# Side-chain recognition between an antibody Fv and an SCP domain-containing protein

The surface covered by the starting antibody consisted of a helix bearing small and aliphatic side chains and a lysine, the loop following it, and an aromatic patch alongside. It belonged to an SCP domain-containing protein from an unclassified Nocardioides.

Target sequence: MFNNVLESAAVLLTNTKRALAGCRPLRINTDLRQAARNHSRRMAQAGVMSHQLPGEMRLGRRITASGYTGWTRVAENIAAGFNTAPRVMSAWWASYSHHRNIADCSLREIGIGVVWTGRRMYWTQDFGRR

Starting Fv: VH: QVQLVQSGAEVKKPGASVKVSCKASGYTFTGLTVHWVRQAPGQRLEWMGWINPNDGYTKYSQKFQGRVTITRDTSASTAYMELSSLRSEDTAVYYCAGRRYDPKGGELKDYWGQGTLVTVSS VL: DIQMTQSPSTLSASVGDRVTITCRASQSVFNILAWYQQKPGKAPKLLIYDTSKLQSGVPSRFSGSGSGTEFTLTISSLQPDDFATYYCQQILPFSITFGQGTKVEIK

None of these binders was made or assayed, so all structures and binding effects are predictions. Binder residues are marked HC (heavy chain) or LC (light chain) and numbered sequentially along each chain; unmarked residues are the target's. Each candidate was built on, and compared with, the best design so far.

## 1. HC D55Y, HC Y57Q, LC F30I and LC F94H

Predicted affinity decreased with these swaps, and the starting design was retained. In CDR-H2, HC D55 had formed a salt bridge with R24, while HC Y57 lay against R24 and P25; their replacements reached C105 instead. LC I30 kept L12 and L13 but lost A9 and P86. LC H94 only grazed P25, where phenylalanine had covered N15, A19 and P25. Lost charge pairing and reduced nonpolar coverage may both have contributed.

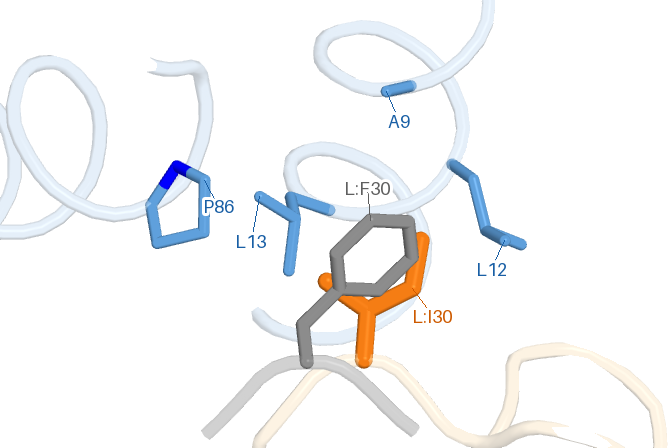
LC F30I near A9, L12, L13 and P86, with the old side chain gray, the new one orange and target residues blue. Only one of the repeated predictions is pictured each time, with dashes for its possible hydrogen bonds; the text goes by what most predictions agree on, which may be fewer bonds.

## 2. HC Y57P, HC Y101R, LC N31G and LC I91L

This combination was expected to hurt badly and was discarded. No reliable binding arrangement emerged, leaving only the old contacts as clues. HC Y101, in CDR-H3, had rested against L20, W93 and H99, a patch probably better suited to a ring than to charged arginine. The swaps also removed the ring over R24 and P25 and reshaped the LC side chain against T16 and L20.

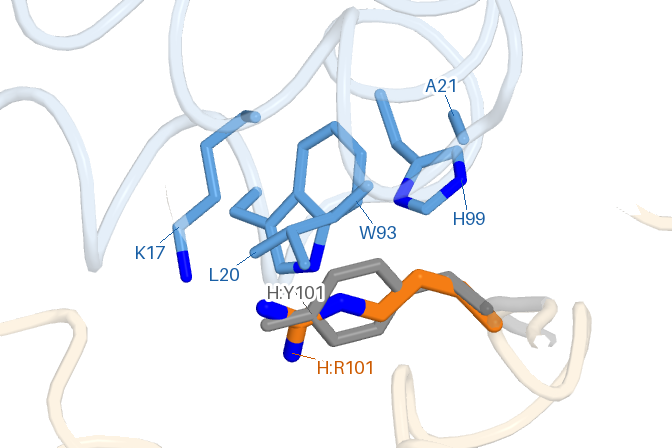
HC Y101R, laid onto the earlier design's pose, with K17, L20, A21, W93 and H99.

## 3. HC Y57R, HC Y101G and LC F94L

A large decrease in predicted affinity ruled out this candidate, which could not be placed on the target with confidence. Three aromatic contacts had been altered at once. Glycine left no side chain for L20, W93 and H99, arginine may have been repelled by R24, and leucine offered less surface to N15, A19 and P25.

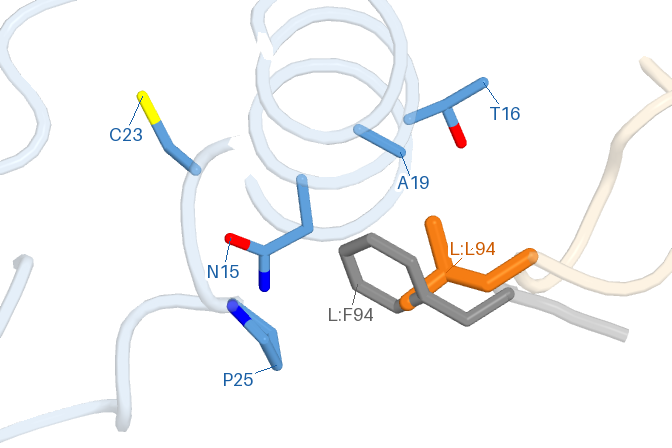
LC F94L beside N15, T16, A19, C23 and P25.

## 4. LC F30H

On its own, this CDR-L1 swap was expected to hurt greatly, and it was dropped. The modelled complex became uncertain. Phenylalanine had sat among A9, L12, L13 and P86, all nonpolar. Histidine's polar ring would presumably have shed water there without finding side-chain hydrogen-bond partners.

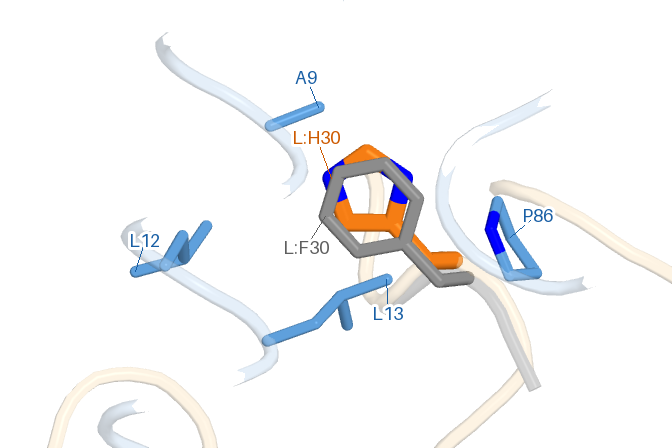
LC F30H among A9, L12, L13 and P86.

## 5. LC P93G

Predicted affinity increased with this single CDR-L3 swap, making it the best design so far. Proline had merely brushed L12, whereas glycine hydrogen-bonded to T16 through its backbone. Proline lacks an amide hydrogen and restricts the chain, so its removal plausibly freed the loop to make that bond. LC F94 also reached R24, although some light-chain packing on L12 and T16 was lost.

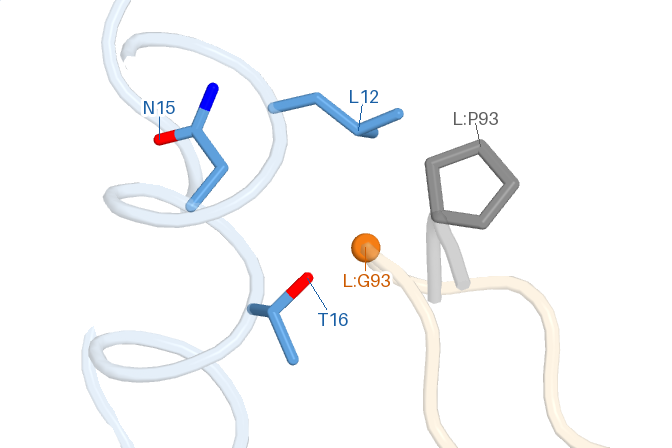
LC P93G next to L12, N15 and T16.

## 6. HC Y57F, HC P103V, HC G106M and LC F30L

Together these swaps were expected to help, and all were carried forward. HC F57 preserved the contact with R24 and P25, suggesting that the hydroxyl was dispensable. LC L30 stayed on A9 and L13 but lost P86. Neither new CDR-H3 side chain held a steady contact, so any benefit from them may have been indirect. Elsewhere, HC R99 met L20, and hydrogen bonds linked HC Y101 to K17 and HC T33 to the A19 backbone.

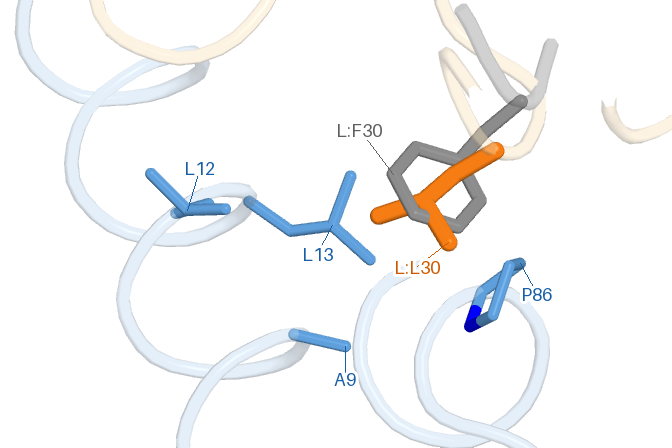
LC F30L alongside A9, L12, L13 and P86.

## 7. HC L32Y and LC F94S

The pair lowered predicted affinity and was set aside. HC position 32 made no lasting contact with either side chain. LC S94 only skimmed N15, A19 and P25, which the ring had covered. The binder also shifted, giving up the new HC T33, HC R99 and HC Y101 contacts, so the decrease could not be assigned to the smaller side chain alone.

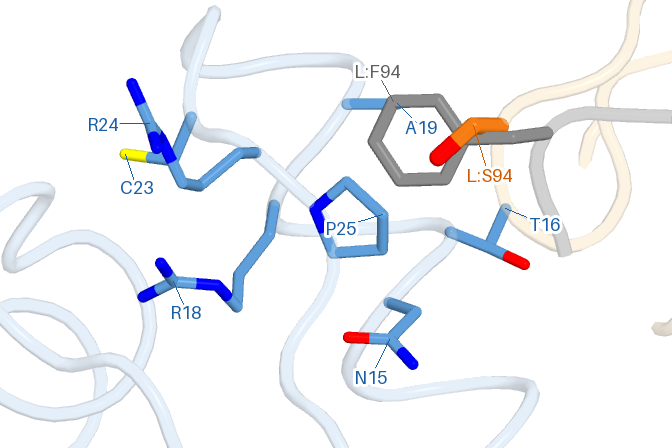
LC F94S facing N15, A19, R24 and P25.

## 8. HC T33S, HC G105R and LC I96F

This trio was expected to help and became the best design so far. HC S33, in CDR-H1, lost threonine's hydrogen bond to the A19 backbone, HC R105 found no stable partner, and LC F96 just reached A19. These slight contacts did not explain the gain. It may have come from a shift of the binder, which brought HC W50 against G22 and C23 and HC Y101 against A21.

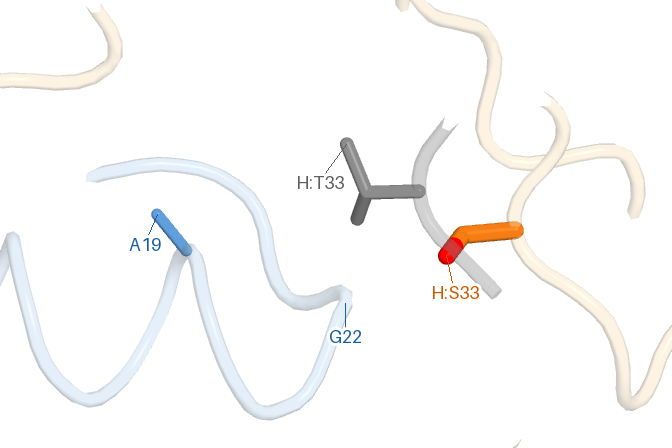
HC T33S near A19 and G22.

## 9. LC Y49S and LC F94N

Predicted affinity fell sharply, and neither swap was kept. LC Y49, a framework residue, had lain against L20, which serine no longer reached. LC N94 made only glancing contacts in place of the ring's packing on N15, A19, R24 and P25. HC Y101 also lost A21 and its hydrogen bond to H99. Uncovering nonpolar surface in two places probably contributed.

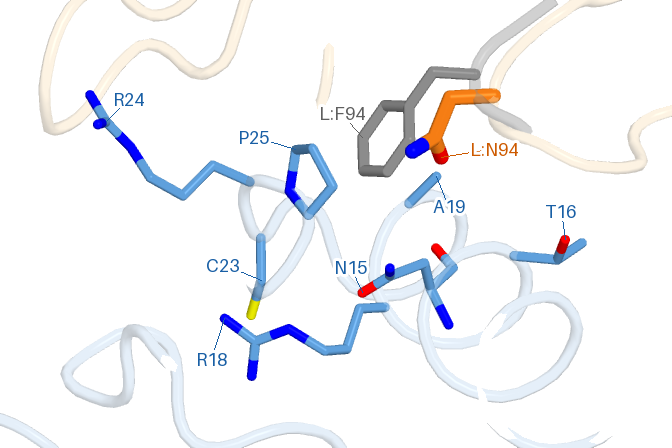
LC F94N with N15, T16, A19, R24 and P25.

## 10. HC L108W, LC L30V, LC N31M and LC I91Q

These swaps were expected to hurt severely and were rejected. HC W108 gained packing on L20, A21 and W93, but HC Y101 lost A21 and its bond to H99, as though the rings competed for room. Polar LC Q91 kept L20 but gave up isoleucine's contact with T16. In CDR-L1, LC V30 added P86, while LC M31 had no consistent partner.

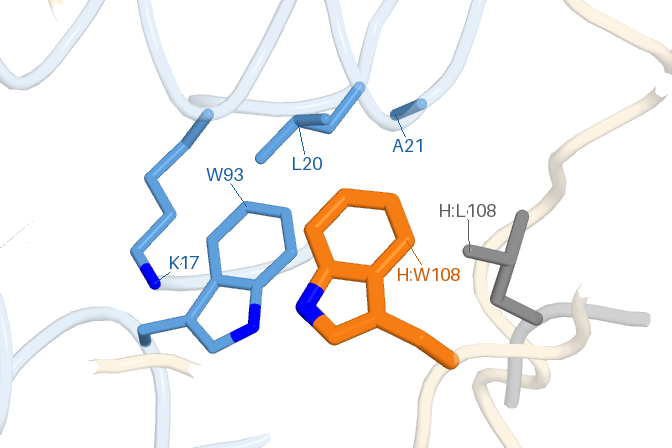
HC L108W against K17, L20, A21 and W93.

## 11. HC F57W, HC V103M and LC L92I

Predicted affinity decreased, leaving candidate 8 in place. HC W57 covered the same R24 and P25 as phenylalanine, and LC I92 retained L12 but lost T16. HC V103 had touched R100 and A103; the longer methionine lay along Y96, H99 and R100. It may have crowded its neighbors, since HC M106 left H99 and HC Y101 again lost its bond there.

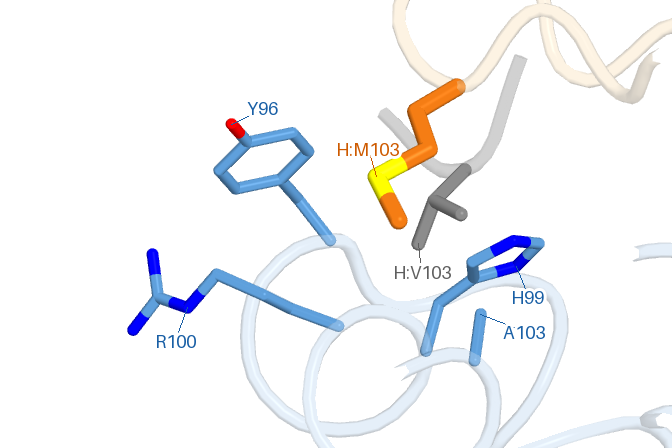
HC V103M, with the old binder laid onto the new pose, near Y96, H99, R100 and A103.

## 12. HC F57Y and LC F94V

These two swaps were expected to hurt a great deal and were not adopted. The restored tyrosine kept R24 and P25, but LC V94 held only P25, releasing N15, A19 and R24. Farther away, HC Y101 lost its hydrogen bond to H99, and HC V103 moved off R100 and A103. The cost may have reflected this wider rearrangement as well as local packing.

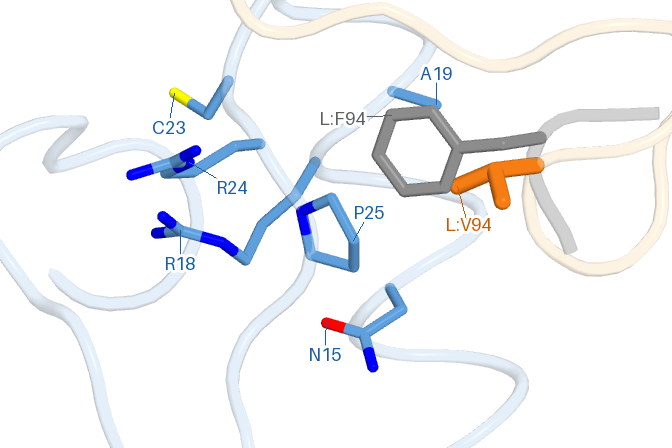
LC F94V opposite N15, A19, R24 and P25.

## 13. LC V29G and LC I32A

An increase in predicted affinity made this candidate the best design so far. LC I32 had pressed against T16 and K17, whereas alanine scarcely met T16. LC G29 brushed P86, where valine had made no steady contact. LC D50, in CDR-L2, gained contact with L20, suggesting that a less bulky CDR-L1 let the light chain settle better against the helix.

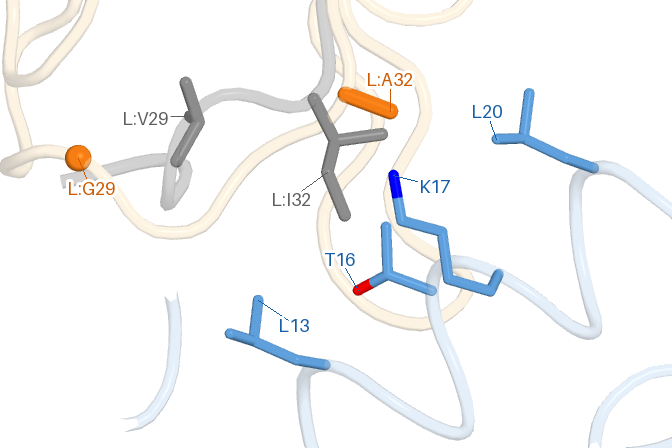
LC I32A and LC V29G with L13, T16, K17 and L20.

## 14. LC L30F and LC F94S

This pair was expected to help, and both swaps were retained. LC position 30 now lacked a steady target contact with either side chain. Serine gave up the ring's packing on A19, R24 and P25, but HC W50 and LC F96 closed onto A19. Candidate 7 had carried the same serine without LC F96 or the trimmed CDR-L1, so its value probably depended on its surroundings.

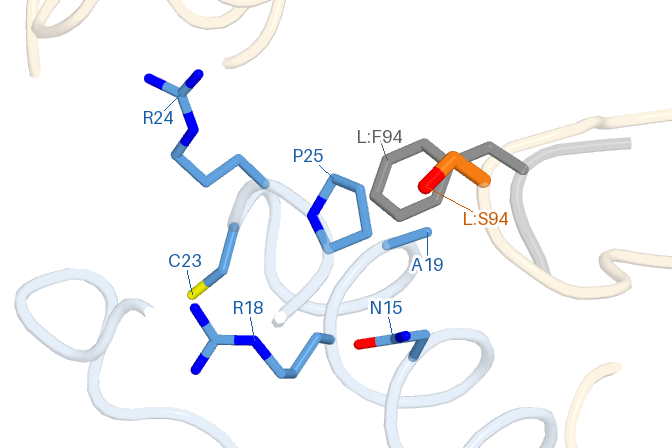
LC F94S beside N15, A19, R24 and P25.

## 15. HC S33R, LC N31R and LC A32E

Predicted affinity dropped steeply, and the swaps were abandoned. HC R33 lay against A19 and G22 and hydrogen-bonded to the A19 backbone, while LC E32 formed a salt bridge with K17. However, the backbone hydrogen bond from LC position 31 to K17 disappeared, and HC W50 lost A19. The bulky, charged newcomers may have cost more in crowding and desolvation than their contacts repaid.

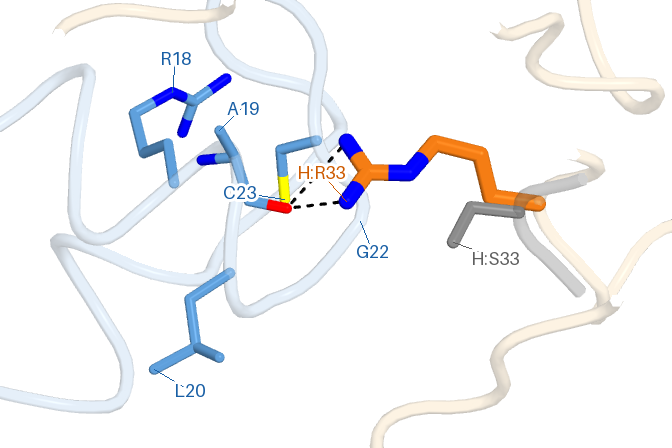
HC S33R near R18, A19, L20, G22 and C23.

## 16. LC G93R and LC F96W

Both CDR-L3 swaps were left behind, as together they were expected to hurt. LC R93 only grazed L12 and T16, without glycine's backbone hydrogen bond. LC W96 failed to keep phenylalanine's contact with A19, and HC W50 lost A19 too. The loop apparently had little room for this added bulk.

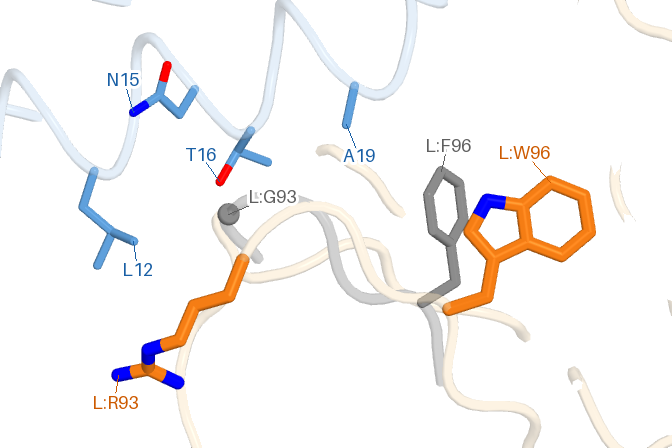
LC G93R and LC F96W with L12, N15, T16 and A19.

## What the target wants from a binder

Candidate 14 was the best overall, with a confidently modelled interface and much higher predicted affinity than the start. It carried HC T33S, Y57F, P103V, G105R and G106M, together with LC V29G, I32A, P93G, F94S and I96F.

Final Fv: VH: QVQLVQSGAEVKKPGASVKVSCKASGYTFTGLSVHWVRQAPGQRLEWMGWINPNDGFTKYSQKFQGRVTITRDTSASTAYMELSSLRSEDTAVYYCAGRRYDVKRMELKDYWGQGTLVTVSS VL: DIQMTQSPSTLSASVGDRVTITCRASQSGFNALAWYQQKPGKAPKLLIYDTSKLQSGVPSRFSGSGSGTEFTLTISSLQPDDFATYYCQQILGSSFTFGQGTKVEIK

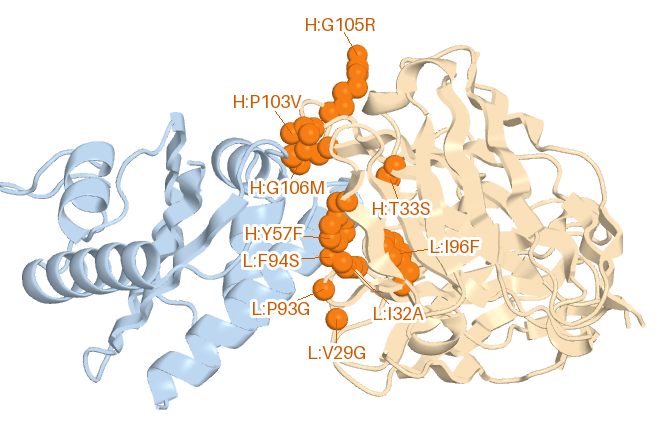
The final complex, with the target pale blue, the binder pale orange and side chains differing from the start as orange spheres.

Along the helix, the predictions favored nonpolar packing and close backbone approach. LC I91 covered T16 and L20, LC L92 met L12, and HC W50 and LC F96 shared A19. LC G93 and LC N31 made backbone hydrogen bonds to T16 and K17, while acidic LC D50 paired with K17. Glycine at LC 93 was the only improvement isolated by a single swap.

At the target's loop, the favored design placed a ring, HC F57, over R24 and P25, with HC D55 forming salt bridges to R24 and R108 and HC N52 bonding to the G22 backbone. The aromatic patch took HC Y101 against A21, W93 and H99, flanked by nonpolar HC V103 and HC M106.

The predictions disfavored histidine at LC 30 while it faced the nonpolar patch. Less certainly, because the swaps came in groups, they argued against removing the rings at HC 57, HC 101 or LC 49, and against adding bulk at HC 33, HC 108, LC 32 or LC 93. Replacing LC F94 accompanied a predicted gain only once neighboring rings could cover A19.